# Redesigning a minibinder for an iron hydrogenase domain protein, side chain by side chain

The target was a Eubacteriales protein containing an iron hydrogenase large subunit C-terminal domain, and the sequence used may cover just one domain of it.

Target sequence: MVSEQNLKRILTEHQLTQVRCQEDWSGIVLKQYAELMEHADGTVADARCPEAVNLIERYNEERNLFIQVADIEPILIHCARELSARADLADGEKIITTPCRILAEQGNALELPHTRFVSWKDFFSELGESLEPAPEASPIPPGFFTGLSVPVVSLSGREDIEDYLEERSRTSEGESEDRMMSGTAGSQNIGAVIADAGRKPLLLELLYCPKGCHMGDGVR

Starting binder, 67 residues: NMSEEEYERFLSEVLDYLRSQGYSPRLIEEEENKYGRRIYRIRLNDKKILNVIINKKGRFFARMYEV

In silico complex, binder last:
């Protein structure tokens, strides 16, 4: 709240206008995850953090894991696509602020018309302003996935994600912390694996940065 | 890595197990994803379909669906 009024003052001083998405992208993305999980064959990792995705894909290749990275764009990217295409905004440059530089780089790689991604830190630096501390409470609470009917494991920070993936690599047969039993052909327990097949798949919520800034849905 | 003969043996073992459990399983689809994982889609009865997913190193798991 206090930082919002300071933001409005800064934007006005720099002849900038704050705009918001018209679509309910948070609700739309949640529904996309719900549909994905209804048909998922195994553990799914969310795709909001590029660094976390890179870790998942590396472990899949090197440690023979079965984790599917969701093919669902983050809310921020959906919002940027809307803003870049809106006819009422066609005459201006759209500046999308991100919680980290990696997301800004990923967004700029999309080459959206008249749209530029920049981290909050770099944005305020460009304006010659100091970045004020964010409120202690997140405007997007933890548990974005609470409405889903599948088990969710939340991992925050690189070390927590790596610890999980290392432990999962060591427990690749039989009991699994991902709530799905697996086996090995030729020495497998087909019956036990099939008996477990009715369990719901697991969703991994991955927050590479420990501060929770990757819940940076700018709509709040 | 698994040979085609090893995949065929594995599928046969899965089908035999399902028959031992009282199902009349039918393979309705076989596909391979970009990671080389094979997905055997097996109809168990009017209400149930079983997906069995196996990779090139022979690690597998299964997911049951209701129709």
């Amino acid at each position: 709240m206090v930082s919002e009024q300071n933001l409005k003052r800064i934007l006005t001083e720099h002849q900038l206008t704050q705009v918001r998405c018209q679509e309910d992208w948070s609700g739309i993305v949640l529904k996309q995850y719900a549909e994905l999980m209804e048909h998922a064959d195994g553990t799914v990792a969310d795709a909001r953090c590029p660094e976390a995705v890179n870790l998942i894909e590396r472990y899949n290749e090197e440690r023979n894991l079965f984790i599917q990275v969701a093919d669902i764009e983050p809310i921020l990217i959906h919002c940027a696509r809307e803003l870049s295409a809106r006819a009422d905004l066609a005459d201006g440059e759209k500046i999308i602020t991100t919680p980290c530089r990696i997301l800004a780089e990923q967004g700029n790689a999309l080459e959206l018309p008249h749209t530029r991604f920049v981290s909050w830190k770099d944005f305020f630096s460009e304006l010659g302003e100091s970045l004020e501390p964010a409120p202690e409470a997140s405007p997007i609470p933890p548990g974005f996935f609470t409405g889903l009917s599948v088990p969710v494991v939340s991992l925050s920070g690189r070390e927590d994600i790596e610890d999980y993936l290392e432990e999962r690599s060591r427990t690749s047969e039989g009991e699994s912390e991902d709530r799905m039993m697996s086996g090995t052909a030729g020495s497998q327990n087909i019956g036990a694996v099939i008996a477990d097949a009715g369990r719901k798949p697991l969703l991994l919520e991955l927050l590479y940065c420990p501060k929770g800034c990757h819940m940076g849905d700018g709509v709040r | 890595n698994m040979s085609e003969e090893e995949y065929e043996r594995f599928l046969s073992e899965v089908l035999d197990y399902l028959r031992s459990q009282g199902y009349s399983p039918r393979l309705i689809e076989e596909e391979e994803n970009k990671y080389g994982r094979r997905i055997y889609r097996i109809r168990l009865n009017d209400k149930k379909i079983l997906n069995v997913i196996i990779n090139k190193k022979g690690r597998f798991f299964a997911r049951m669906y209701e129709v």

The site on the target included an acidic patch around D41, a loop running through N64, L65 and F66, and a helix carrying I190, V193, I194 and A197. The binder met it with its first helix and the edge of its β-sheet, especially the fourth strand. All structures and outcomes here were computed, and none was checked by experiment. Each variant was built on the best design up to that point, called the reference, and compared with it.

## F61→I

Binder F61, on the fourth strand, lay against the target's D41, G42, F66, M180 and S182. Changing it to isoleucine raised computed binding by a wide margin, and this variant became the reference.

I61 kept the contacts with F66, M180 and S182 but no longer reached D41 or G42. The ring may have crowded that polar corner, whereas isoleucine is compact, still hydrophobic, and branched in a way that suits a β-strand.

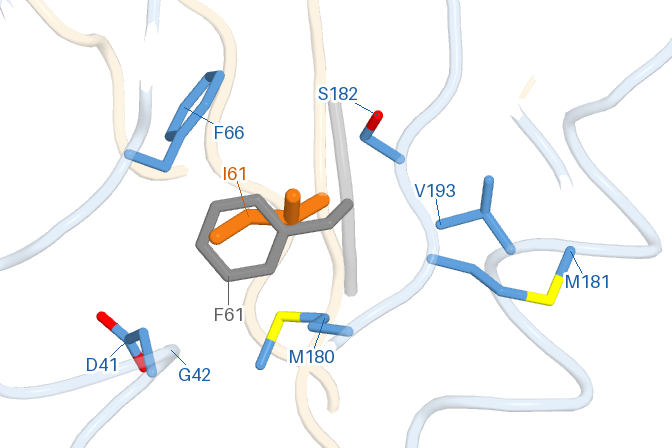
F61→I near target D41, G42, F66, M180 and S182, with the old side chain in gray, the new one in orange and target residues in blue. In every panel, a dashed line is a polar contact in that particular model; some don't hold up in repeat predictions, and the text doesn't count them.

## L50→A + R59→N

On the binder's third strand, L50 rested on target I194. Binder R59, on the fourth, touched the target's N64, F66 and S182, hydrogen-bonding to S182 and the N64 backbone. The pair came out far behind in the prediction and was dropped.

A50 made no lasting contact, while N59 touched F66 and hydrogen-bonded to target N64 and T184. Uncovering the hydrophobic I194 was a plausible cost, but this variant could not separate the two changes.

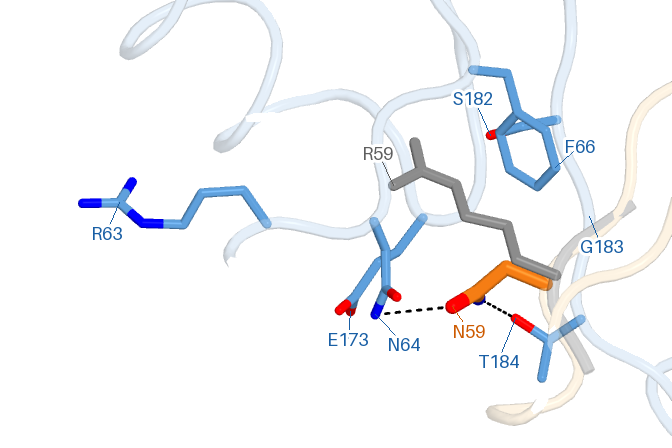
R59→N, with target residues including N64, F66, S182 and T184.

## R9→Q

R9 sat in the binder's first helix without any regular contact with the target. Glutamine left the prediction essentially unchanged, so the reference stayed.

Q9 did not engage the target either, which probably explains why removing the charge mattered so little.

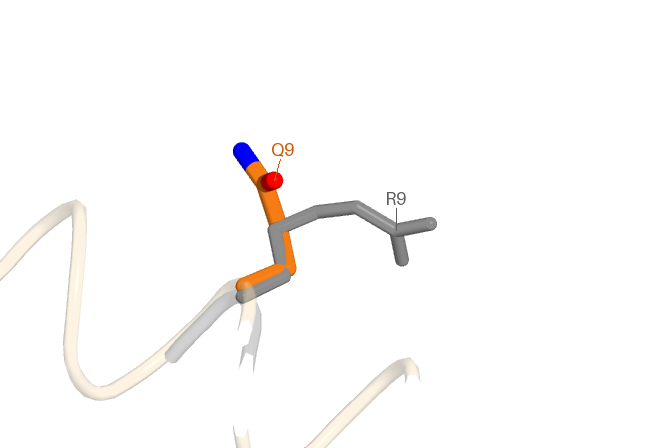
R9→Q, with no target residue near enough to draw.

## F60→L + R63→S

Both positions lie on the binder's fourth strand. F60 touched the target's G183, T184, A185, I190 and V193 and shared a backbone hydrogen bond with G183. Binder R63 hydrogen-bonded to the backbone of target A40 and lay along D41 and P201. The calculation strongly disfavored this variant, and neither change was kept.

No reliable bound arrangement emerged, so there were no new contacts to inspect. Serine cannot match arginine's reach or charge, and leucine may fit the hydrophobic patch less well, but either or both could have been responsible.

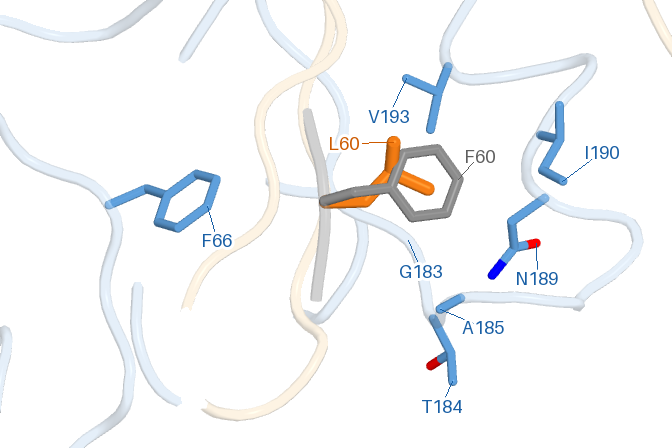
F60→L, with target residues including G183, A185, I190 and V193.

## F10→L + I39→K

F10, in the binder's first helix, leaned on target A185 and I190. Binder I39, on the second strand, only grazed target D41. Computed binding went up, and both changes passed into the new reference.

K39 formed a salt bridge with D41, while L10 just brushed I190. Elsewhere, the binder's M2, R59 and F60 lost their packing with target A185, N64 and G183, respectively. Putting a positive charge beside an aspartate is an appealing explanation for the gain, although neither change was tested alone.

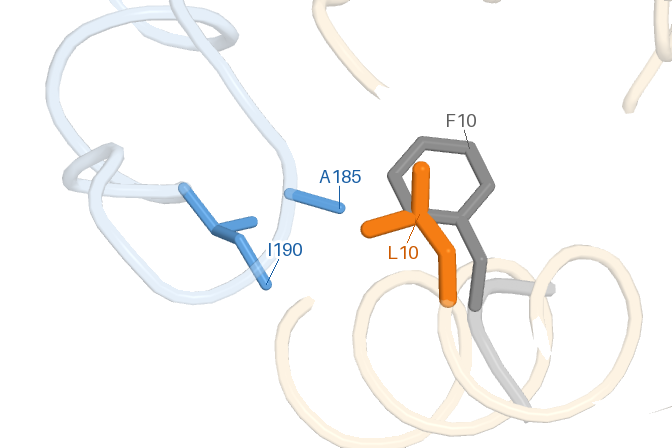
F10→L beside target A185 and I190.

## R59→S

In this reference, binder R59 touched target F66 and S172 and hydrogen-bonded to the latter. With serine there, the variant came out about level in the prediction and was not adopted.

S59 retained only F66, while binder M2 regained target A185 and binder F60 regained G183 and T184. The long arginine seemed dispensable. That shifted suspicion for the earlier L50→A + R59→N result toward position 50, though asparagine need not behave like serine.

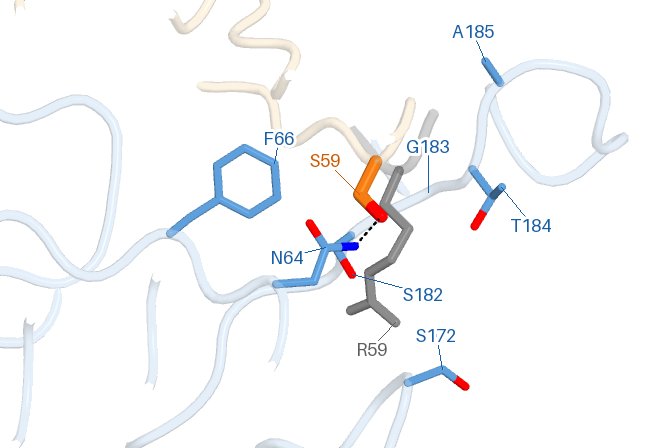
R59→S, with target residues including N64, F66 and S172.

## I61→N

Binder I61 now had target F66 as its only steady partner. Asparagine lowered computed binding, so isoleucine stayed.

N61 still touched F66. Binder R37 lost its hydrogen bond to the backbone of target L65, and new contacts, including binder L10 and E13 with target I190, did not compensate. A polar amide is probably a poorer neighbor for an aromatic ring. Of the three residues tried here, the medium-sized hydrophobic one fared best.

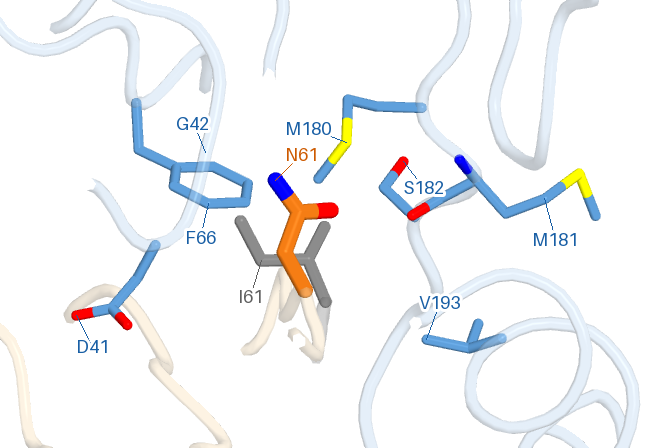
I61→N, with target residues including D41, F66 and M180.

## F60→M

Binder F60 rested on I190 and V193 of the target helix. The calculation had no real preference between it and methionine, and the reference was retained.

M60 kept V193, gave up I190 and made a backbone hydrogen bond to target Q188. A long, flexible hydrophobic chain could apparently stand in for the ring. This made R63→S the likelier cause of the F60→L + R63→S result, without proving it.

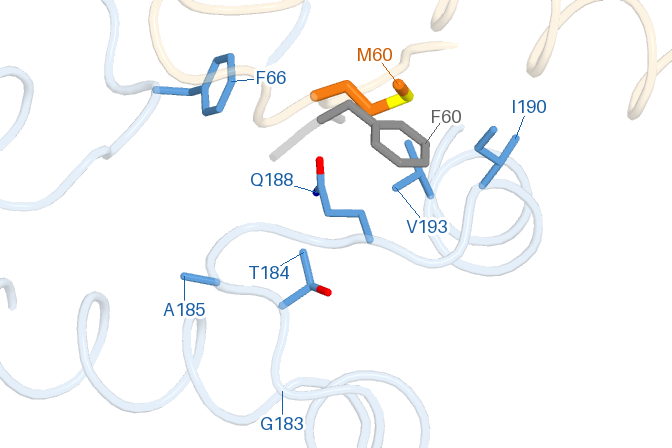
F60→M, with target residues including Q188, I190 and V193.

## N55→F

N55, on the binder's third strand, sat against target F66. Phenylalanine sent computed binding sharply down and was discarded.

F55 reached the target's N64, L65 and F66, but its neighbors suffered: binder R37 and R59 came off F66, and binder K57 off N64. New contacts from binder K34 and Y35 to target E57 did not rescue the variant. The ring probably took up room that the surrounding side chains needed.

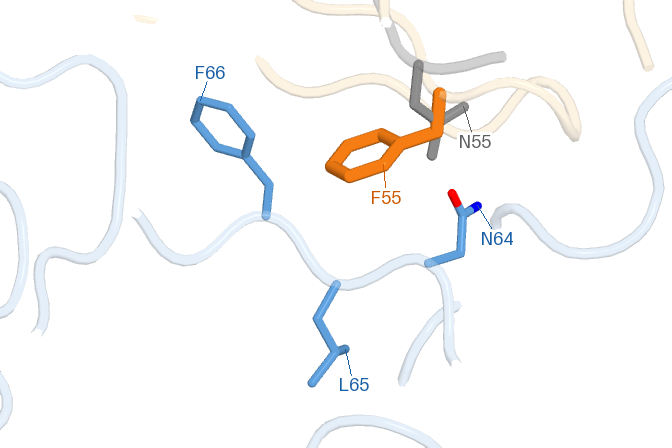
N55→F beside target N64, L65 and F66.

## L50→E

Binder L50 was still in contact with target I194. Changed on its own to glutamate, it put the variant far behind in the prediction, and leucine was kept.

The calculation could not settle on a dependable complex. Holding a carboxylate against a hydrocarbon surface would be costly, and together with the alanine variant, this suggested a need for a substantial hydrophobic side chain here.

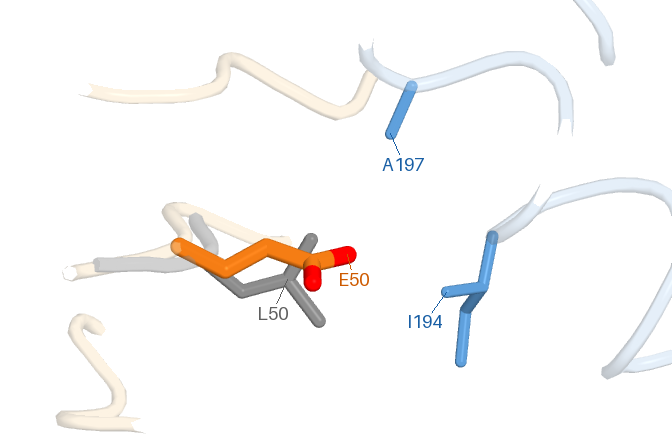
L50→E, with the variant overlaid on the earlier design's pose near target I194 and A197.

## Y35→F

Y35, in a binder loop, touched target Q68 and hydrogen-bonded to the backbone of V69. Removing its hydroxyl made no appreciable difference to computed binding, and tyrosine remained.

F35 had no persistent target partner, while binder R59 picked up target N64 and Q188. Either the tyrosine's contacts were worth little or the new ones offset their loss.

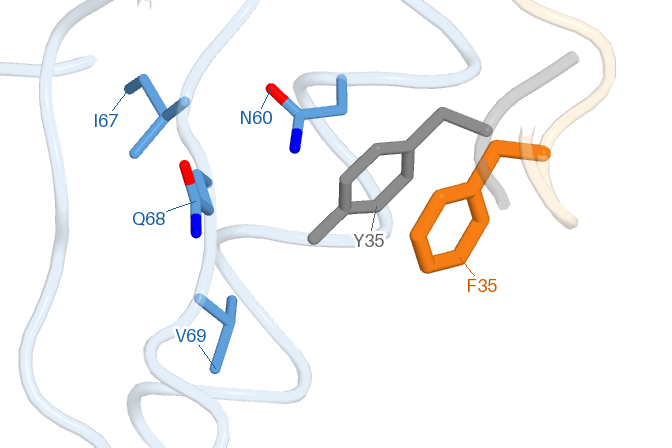
Y35→F near target N60, I67, Q68 and V69.

## L18→F

L18, in the binder's first helix, also touched target I194. The variant with phenylalanine was heavily disfavored by the calculation and went no further.

F18 still met I194, but binder V14 lost target I190, binder R59 lost its hydrogen bond to S172, and binder Y65 stopped packing against H39. Such scattered losses suggest that the larger ring nudged the whole binder out of position.

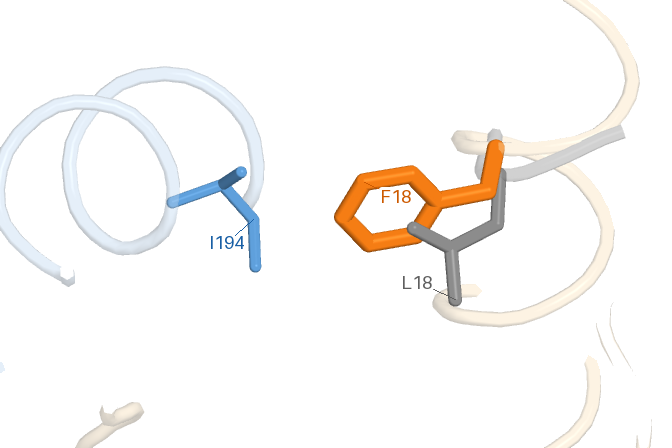
L18→F next to target I194.

## M2→Q

M2, near the binder's N-terminus, had no stable target contact in this reference. Computed binding held steady with glutamine, and the change was not carried forward.

Q2 likewise found no partner, as might be expected of a loose chain end.

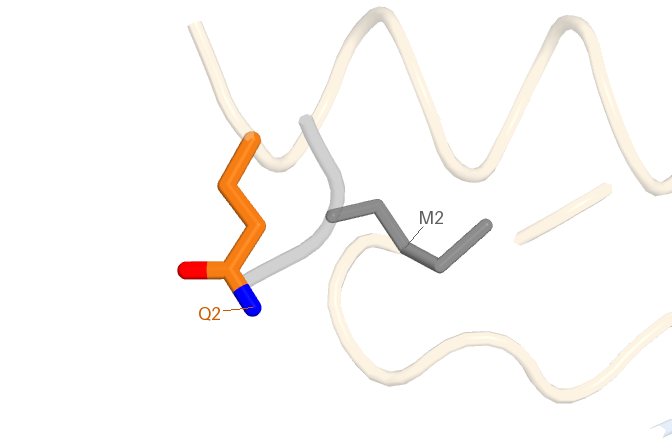
M2→Q, with the old binder overlaid on the new pose and no target residue near enough to draw.

## I53→W + G58→Y

On the binder's third strand, I53 spanned target D41 and F66. Binder G58, on the fourth, had no consistent contact. Together the two aromatics came out far behind in the prediction, leaving the reference in place.

W53 kept both partners and added a hydrogen bond to D41, and Y58 reached target A185. Binder K34 and Y35 also gained contacts, while binder R59 lost F66. These contacts do not explain so large a drop. Crowding by tryptophan and the loss of glycine's backbone freedom are both possible, and the changes were not tested separately.

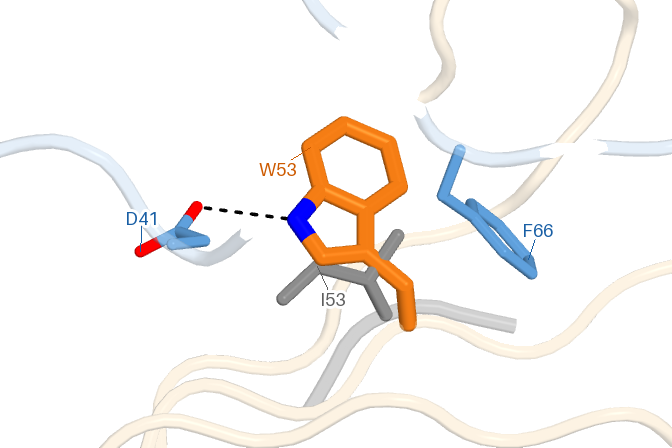
I53→W beside target D41 and F66.

## N33→R

N33, on the binder's first strand, made no sustained contact with the target. Arginine was favored by the calculation, and this variant became the reference.

R33 itself only skimmed target D41. Next to it, binder K34 formed a salt bridge with target E57, and binder Y35 hydrogen-bonded to E57 and touched target N60, while binder L18 lost I194. Extra positive charge near an acidic surface may have helped. Similar K34 and Y35 contacts had appeared in disfavored variants, however, so they were no guarantee of a gain.

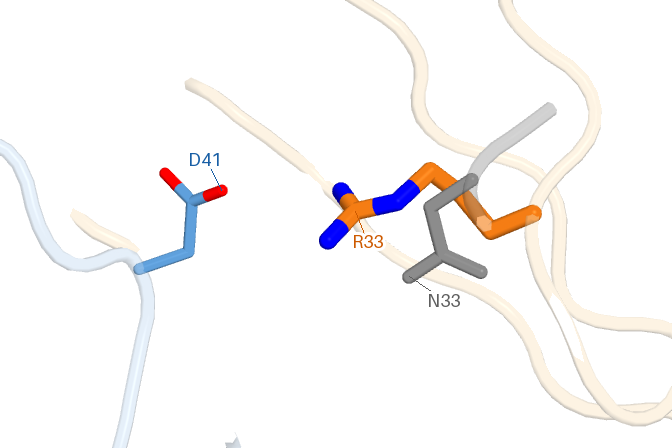
N33→R near target D41.

## The resulting design: F10→L + N33→R + I39→K + F61→I

The best design carried these four changes. It came out far ahead of the start in the prediction, with a confidently modelled interface.

Its sequence: NMSEEEYERLLSEVLDYLRSQGYSPRLIEEEERKYGRRKYRIRLNDKKILNVIINKKGRFIARMYEV

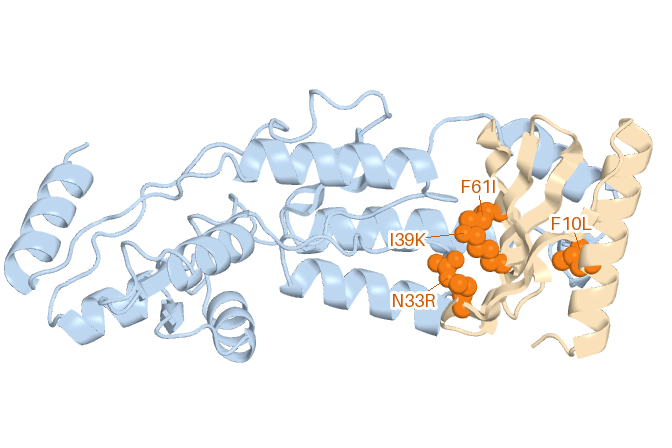
The whole final complex, with the target in pale blue, the binder in pale orange and the side chains that differ from the start as orange spheres.

## What this target wants

The predictions favored positive and polar binder side chains around the target's acidic residues. Binder K39, N51, R63 and Y65 surrounded target D41, with R33 nearby, while binder K34 and Y35 engaged target E57. Binder R63 and Y65 also hydrogen-bonded to the target backbone around A40, and binder M64 paired backbone to backbone with target A197.

Against target F66, the calculation preferred modest bulk: isoleucine at binder positions 53 and 61, and asparagine rather than phenylalanine at 55. The target helix from I190 to I194 was covered by binder Y17 and F60, with methionine an acceptable substitute at 60. Leucine remained the preferred residue at binder 18 and 50, even though neither held a steady target contact in the last model. Binder positions 2, 9, 35 and 59 tolerated the single changes tried.

The things to avoid, by these predictions, were a negative charge at binder 50, a polar amide at 61, and phenylalanine at 18, 55 or 61. Shortening binder L50 or R63 and adding aromatics at 53 or 58 also looked risky, though those changes were only seen in pairs.